# A nanobody against a DUF218 domain-containing protein from Cytophagales

Target sequence: MRIILVLGSPNSNDGVLSEMAESRVKVCLSLYEKENTCIILTGGYGTHFNVTEKPHAFYLKEALLKNGIPESAILSLVESRHSVEDATESKSIIEEINPEEVLVVTSDYHLQRAKIIFSAVFSQSEIFKFIPASSEKVDSKILRPLLDHEKTAVKDLIENGVRF

Starting nanobody: EVQLLESGGGEVQPGGSLRLSCAASGFTFSDHAMSWYRQAPGKQREWVSTIGYSGFIEYAESVKGRFTISRDNAKNTLYLQMSSLRAEDTAVYYCAKPKYRIIYDRRPSFMYWGQGTLVTVKP

Backbone model:
């Protein structure tokens, strides 16, 4: 049993996935194996994240269903409020399944922070593989602030640890 | 302490209707997604419907168009209006609140459960 854990990213006020989120969806589709894969989707609500009535994870689910993923493969929607909750709020689900591997799908610029967070939350880090979604096509005006944020956030995690 | 108490079950003829209620206490009801699950004799508990705190609603395909989930946050009560009932809808129906920030989970190991209410659709 493999788990694909797709981490959420901001959507528009109309629920339109960003290019970063669409890239994560494409990676999920490429990793999906019909008889051996369960999918967990993360992302709830937040002022600069998702202000719609539906959680971000629902828009990821819609995109996956539209691209042929059967509804039965989508195991759970987790309404995490931030990156730490992506790990902590999915932990019990993952441990109950006891998978051979967990493929954590997130954008390439977020990988370092995701690895730090997941290593702090999960004791069995060897089953986790972190799979980048390319940000190559993201407009540099959008991407540069994301990179700057990641640099600051990673520095804070290294200096102060993960705050639960 | 989280407490969930279902009511409204009973016997009904095929094509009939029932309305289930779930009285909730021990948590801030309006801040949480709430769900209905059901368990037919000899089968695993299966997800039926979820209603989020922001108005999000989703149904299992088998009940879509026949069941309506709703909530009354002033009364801390979750509802399930069931119509066009069929023999395969016979089950114990459970009100559920997740222990974590989970909207729904097809393998519901991490829920607070009510005691359940039996719905029997006569042959």
């Amino acid at each position: 049993m493999r788990i694909i854990l797709v981490l959420g990213s901001p959507n528009s006020n109309d629920g339109v996935l960003s290019e970063m989120a669409e890239s994560r969806v494409k990676v999920c589709l490429s990793l999906y194996e019909k008889e051996n894969t369960c999918i967990i989707l993360t992302g709830g609500y937040g002022t600069h994240f998702n202000v719609t009535e539906k959680p971000h994870a629902f828009y990821l689910k819609e995109a996956l269903l539209k691209n042929g993923i059967p509804e039965s493969a989508i195991l759970s929607l987790v309404e995490s409020r931030h990156s730490v909750e992506d790990a902590t709020e999915s932990k019990s689900i993952i441990e109950e399944i006891n998978p051979e591997e967990v493929l954590v799908v997130t954008s390439d610029y977020h990988l370092q922070r995701a690895k730090i967070i997941f290593s702090a939350v999960f004791s069995q880090s060897e089953i986790f593989k972190f799979i980048p979604a390319s940000s190559e096509k993201v407009d540099s005006k959008i991407l540069r602030p994301l990179l700057d944020h990641e640099k600051t956030a990673v520095k804070d995690l290294i200096e102060n640890g993960v705050r639960f | 302490e989280v407490q969930l108490l279902e009511s409204g079950g009973g016997e009904v003829q095929p094509g009939g209707s029932l309305r289930l209620s779930c009285a909730a206490s021990g948590f801030t009801f309006s801040d949480h997604a709430m769900s209905w699950y059901r368990q037919a004799p000899g089968k695993q508990r299966e997800w039926v419907s979820t209603i989020g705190y922001s108005g999000f609603i989703e149904y299992a395909e088998s009940v879509k168009g026949r069941f309506t989930i709703s909530r009354d946050n002033a009364k801390n009560t979750l509802y399930l209006q069931m119509s066009s009932l069929r023999a395969e809808d016979t089950a114990v129906y459970y009100c559920a609140k997740p222990k974590y920030r989970i909207i729904y989970d097809r393998r519901p190991s991490f829920m607070y459960w009510g005691q359940g209410t039996l719905v029997t659709v006569k042959p």

The target site comprised a strand (Ser76 to Val78), helical surfaces bearing Phe58, Glu89, Ser92, Ile93 and Glu96, and loops bearing Tyr45, Pro55 and Glu79. The nanobody approached it through CDR2 and CDR3.

Numbering is sequential along each chain, not an antibody scheme, and all substitutions belong to the binder. Structures and binding changes alike were computed, and none was confirmed by measurement.

## CDR2 and the middle of CDR3

Round 1 combined p.Ser54Arg, p.Asp105Ile and p.Arg106Asn. Ser54 had rested on target Tyr45, Asp105 had grazed the surface, and Arg106 had paired with target Glu71 near Lys61. With these substitutions, predicted affinity rose, and the variant became the working design. Ile105 packed against target Leu75 and Ile93, while Arg54 stayed on target Tyr45. Asn106 gave up the salt bridge but kept a backbone hydrogen bond to target Leu75. Covering a hydrophobic patch may have contributed.

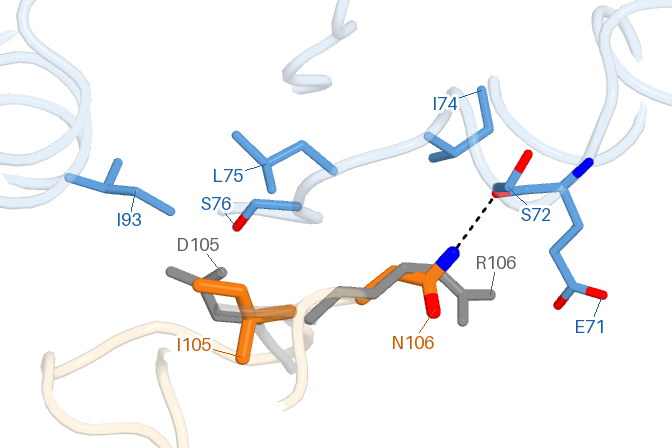
Substitutions p.Arg106Asn and p.Asp105Ile (old gray, new orange) beside target Glu71, Leu75 and Ile93 (blue). The close-ups each come from a single predicted structure, whose polar contacts are dashed; the text follows the consensus of the predictions, so the two can differ.

Round 2 tried p.Phe56Leu, p.Arg101Leu and p.Ile103Met. Phe56 had covered target Lys54, Pro55 and Phe58; Arg101 had met target Glu89; and Ile103 had touched target Pro55, Leu77 and Glu79. The trio made predicted binding much weaker. No reliable pose emerged to show why.

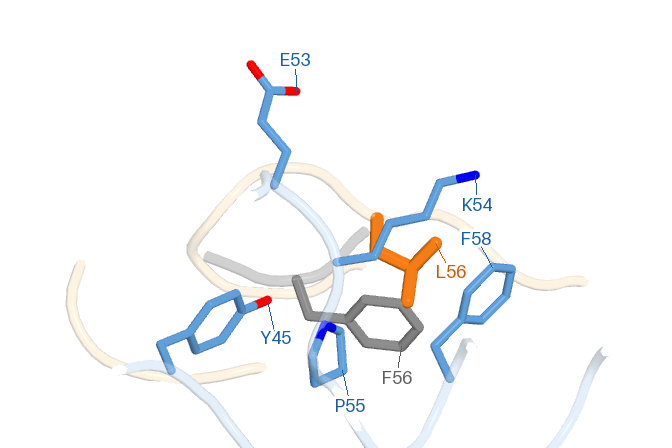
Substitution p.Phe56Leu near target Lys54, Pro55 and Phe58.

Round 3 introduced p.Tyr53Phe and p.Arg54Leu, whose predecessors had touched target Glu79 and Tyr45, respectively. In their presence, modelled binding appeared greatly diminished. Both new residues lay against target Tyr45, so lost polar groups, near an acidic loop, may have mattered more than packing.

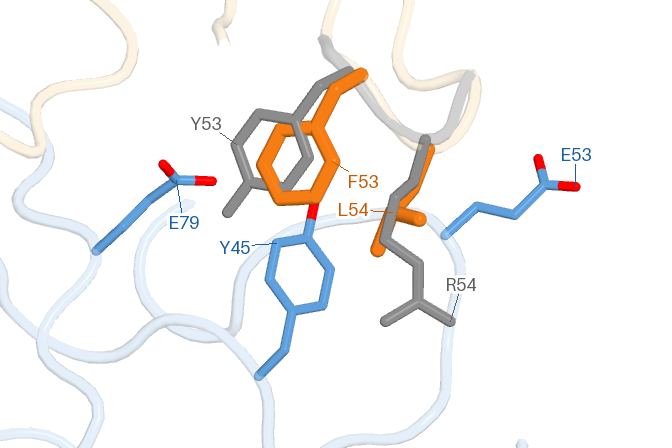
Substitutions p.Arg54Leu and p.Tyr53Phe near target Tyr45 and Glu79, with the old binder overlaid on the new pose.

## Along the target strand

Round 4 brought p.Arg54Ser, p.Ile103Leu and p.Tyr104Leu. Arg54 had met target Tyr45, while Ile103 and Tyr104 had both leaned on target Leu77. I read the prediction as a large loss for binding. The pose shifted, and although Ser54 hydrogen-bonded to target Tyr45 and Glu79, Leu103 lost target Pro55 and Glu79, and Leu104 moved to target Ser76. Poorer CDR3 packing plausibly outweighed the new bonds.

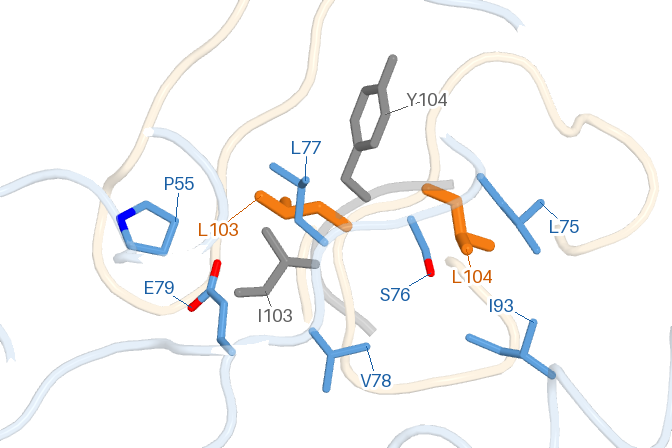
Substitutions p.Ile103Leu and p.Tyr104Leu near target Pro55, Ser76 and Leu77.

Round 5 paired p.Ile103Asn with p.Ile105Val, replacing isoleucines that had reached target Pro55 and Ile93, respectively. The computed effect on binding was negative. Asn103 kept its backbone bond to target Leu77 but left Pro55, and the shorter Val105 only skimmed the target, suggesting lost hydrophobic coverage.

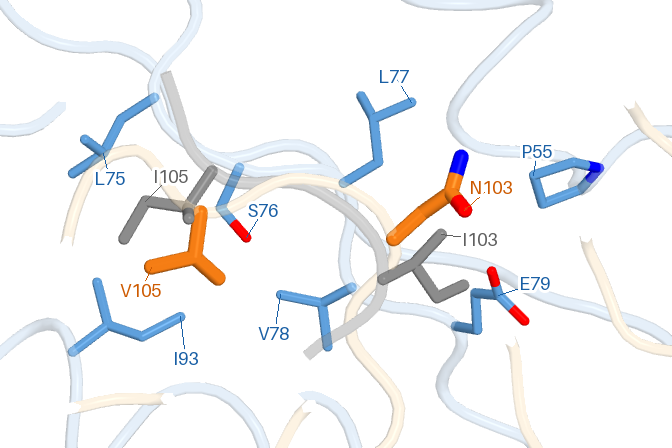
Substitutions p.Ile103Asn and p.Ile105Val near target Pro55, Leu77 and Ile93.

Round 6 tested p.Ile105Asp, p.Asn106Val and p.Arg107Phe. All three originals had met target Leu75: Ile105 by packing, Asn106 through its backbone, Arg107 only faintly. Predicted affinity fell. Asp105 hydrogen-bonded to target Ser76 and Phe107 reached target Ile97, apparently too little to repay the lost isoleucine packing and backbone bond.

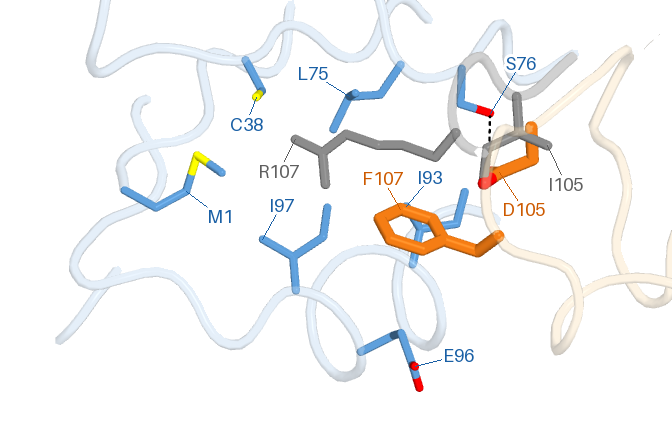
Substitutions p.Ile105Asp and p.Arg107Phe near target Ser76, Ile93 and Ile97.

Round 7 joined p.Arg54Leu to p.Tyr104Asn. Arg54 had touched target Tyr45, and Tyr104 target Ser76 and Leu77. The pair weakened predicted binding sharply. Leu54 remained on target Tyr45, but Asn104 hardly reached the strand and Ile103 slipped off target Pro55, so the aromatic ring may have helped seat CDR3.

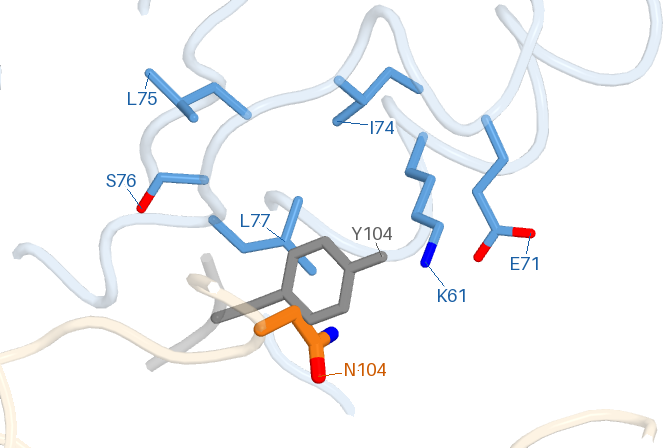
Substitution p.Tyr104Asn near target Lys61, Ser76 and Leu77.

Round 8 applied p.Phe56Gln and p.Tyr104Trp to rings that had rested on target Phe58 and Leu77, respectively. Modelled binding appeared much reduced. The pose was too uncertain to implicate either the polar glutamine or the bulkier tryptophan.

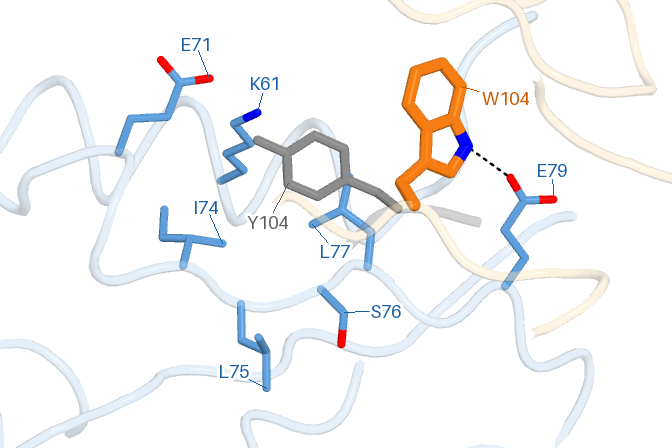
Substitution p.Tyr104Trp near target Lys61, Ser76 and Leu77.

## The Tyr45 loop and the wider site

Round 9 combined p.Arg54Gln and p.Arg107Asp. Arg54 had lain against target Tyr45, while Arg107 had merely brushed target Leu75. To my eye, the prediction was a heavy loss. Gln54 kept its neighbor and salt bridges rearranged, but Tyr104 lost its backbone bond to target Ser76 and Ile105 left target Ile93. Removing positive charge probably suited this acidic site poorly.

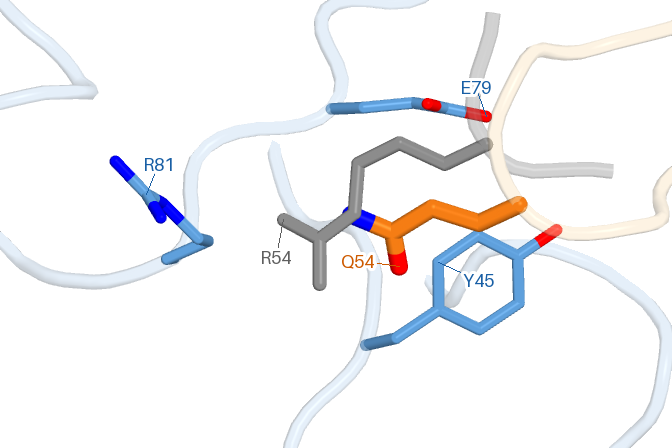
Substitution p.Arg54Gln near target Tyr45, Glu79 and Arg81.

Round 10 introduced p.Tyr53Phe, p.Arg54Phe and p.Tyr104Asn, at positions that had contacted target Glu79, Tyr45 and Leu77, respectively. The predicted effect on binding was strongly negative. There was no trustworthy pose to interpret.

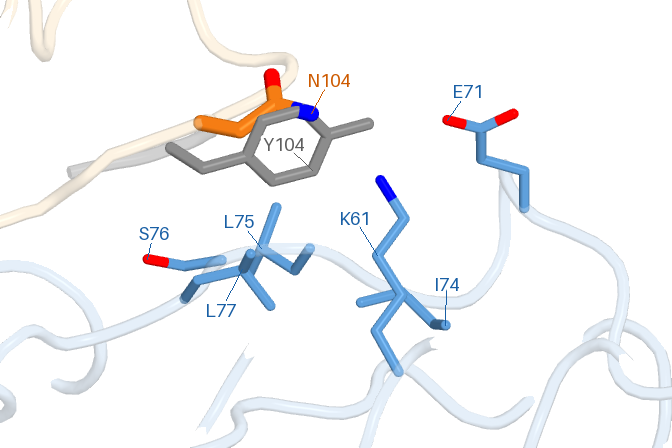
Substitution p.Tyr104Asn beside target Leu75, Ser76 and Leu77.

Round 11 tried p.Ala33Ile, p.Arg54Phe and p.Phe110Tyr. Ala33, in CDR1, had lacked a steady partner; Arg54 had met target Tyr45; and Phe110 had covered target Ile93 and Glu96. Computed affinity dropped steeply. The binder could not be placed reliably, leaving the cause open.

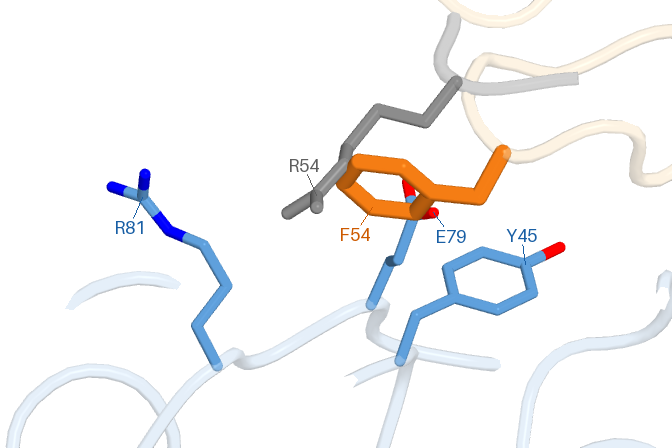
Substitution p.Arg54Phe near target Tyr45 and Glu79, with the variant overlaid on the earlier pose.

## The helices and neighboring loops

Round 12 brought p.Glu58Ile, p.Arg101Phe and p.Asn106Arg. Glu58 had formed a salt bridge with target Lys61, Arg101 had leaned on target Glu89, and Asn106 had bonded to target Leu75. These substitutions made predicted binding far weaker. Yet Ile58 met target Phe58, Phe101 engaged target Glu79, and Arg106 paired with target Glu71. The contacts did not readily explain the result.

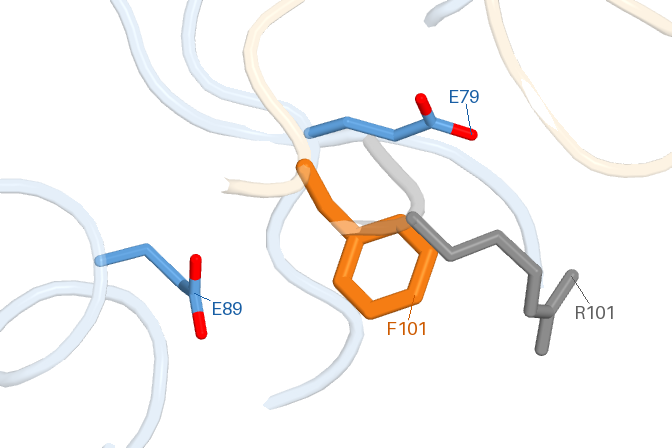
Substitution p.Arg101Phe near target Glu79 and Glu89, with the old binder overlaid on the new pose.

Round 13 tested p.Gly55Tyr, p.Tyr100Phe and p.Asn106Ile. Gly55 had grazed target Glu53, Tyr100 had rested on target Ser92, and Asn106 had bonded to target Leu75. Modelled binding appeared severely diminished. Phe100 retained its contact, but Tyr55 found no steady partner and Ile106 lost the backbone bond. As with valine earlier, a β-branched residue at 106 may have disturbed the loop.

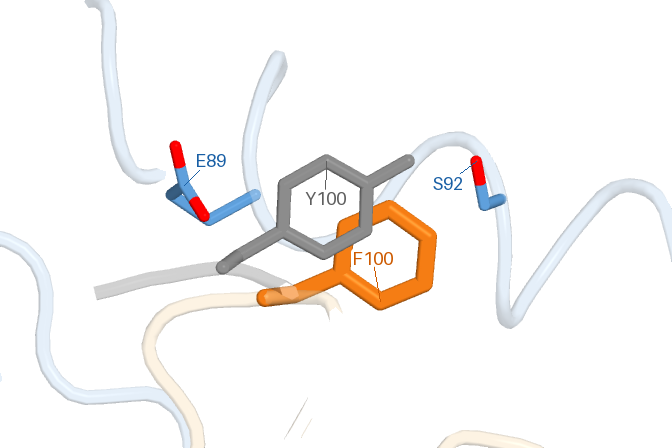
Substitution p.Tyr100Phe near target Glu89 and Ser92, with the old binder overlaid on the new pose.

Round 14 paired p.Arg54Phe with p.Arg107Glu, replacing one arginine on target Tyr45 and another just touching target Leu75. I took the prediction as a major loss for binding. Without a dependable pose, repulsion from the acidic site remained a guess.

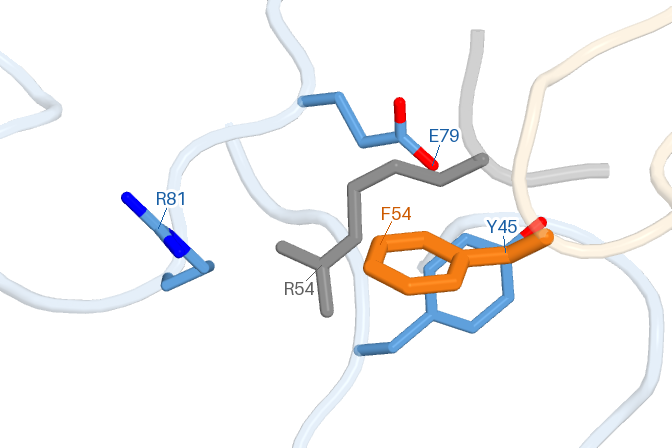
Substitution p.Arg54Phe near target Tyr45, Glu79 and Arg81.

Round 15 combined p.Tyr100Leu and p.Ile103Arg. Tyr100 had touched target Ser92, and Ile103 target Pro55, Leu77 and Glu79. The predicted effect on binding was positive, and both entered the working design. Leu100 packed against target Ile93. Arg103 lay along target Pro55 and Glu79 and kept the backbone bond to Leu77, although binder Glu58 lost its salt bridge. Hydrophobic matching and added positive charge could each have helped, but neither was isolated.

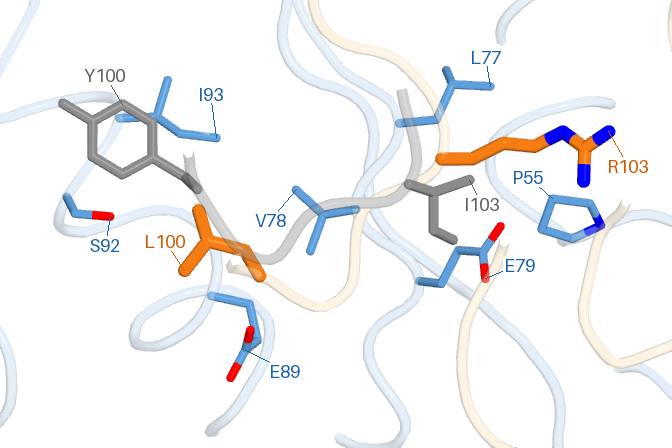
Substitutions p.Ile103Arg and p.Tyr100Leu near target Pro55, Glu79 and Ile93.

Round 16 introduced p.Arg54Phe and p.Phe110Val. Arg54 had by then contacted target Tyr45 and Glu53, and Phe110 target Ser92, Ile93 and Glu96. Predicted affinity fell sharply. No credible pose was available to apportion the loss.

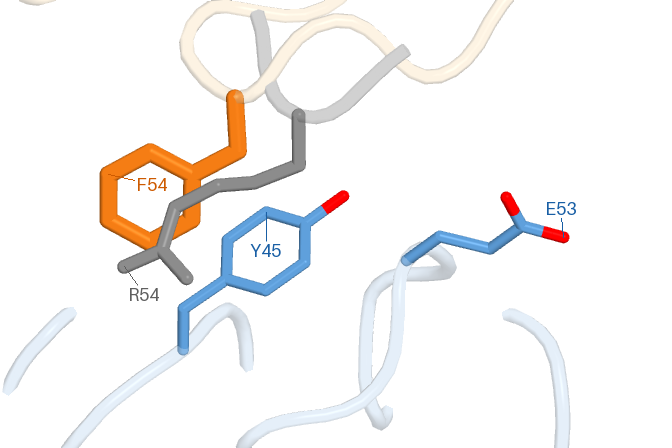
Substitution p.Arg54Phe near target Tyr45 and Glu53.

## The whole interface

The best design came from round 15 and was predicted to bind far better than the start, in a confidently modelled pose. It carried p.Ser54Arg, p.Tyr100Leu, p.Ile103Arg, p.Asp105Ile and p.Arg106Asn.

Final sequence: EVQLLESGGGEVQPGGSLRLSCAASGFTFSDHAMSWYRQAPGKQREWVSTIGYRGFIEYAESVKGRFTISRDNAKNTLYLQMSSLRAEDTAVYYCAKPKLRIRYINRPSFMYWGQGTLVTVKP

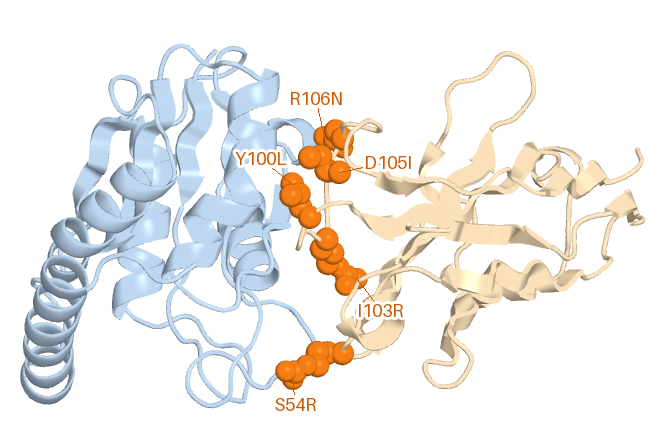
The final complex, with the target pale blue, the binder pale orange and side chains differing from the start as orange spheres.

Because substitutions always came in groups, preferences at single positions remained inferences. The predictions favored a CDR3 whose Arg101 and Arg103 made backbone hydrogen bonds to target Glu79 and Leu77, with Ile102 against the strand. They favored hydrophobic Leu100, Ile105 and Phe110 around target Ile93, with Arg107 and Ser109 as polar partners for target Glu96. In CDR2, they favored Tyr53 and Arg54 on target Tyr45, and aromatic Phe56 against target Phe58.

The predictions disfavored every combination that replaced binder Arg54, Phe56 or Tyr104, though the last was not a clear final contact. They also argued against combinations that shortened Ile105, put a β-branched residue at 106 or made 107 acidic. Overall, they favored positive charge near the target's glutamates, hydrophobic cover on its helix, and intact backbone pairing along its strand.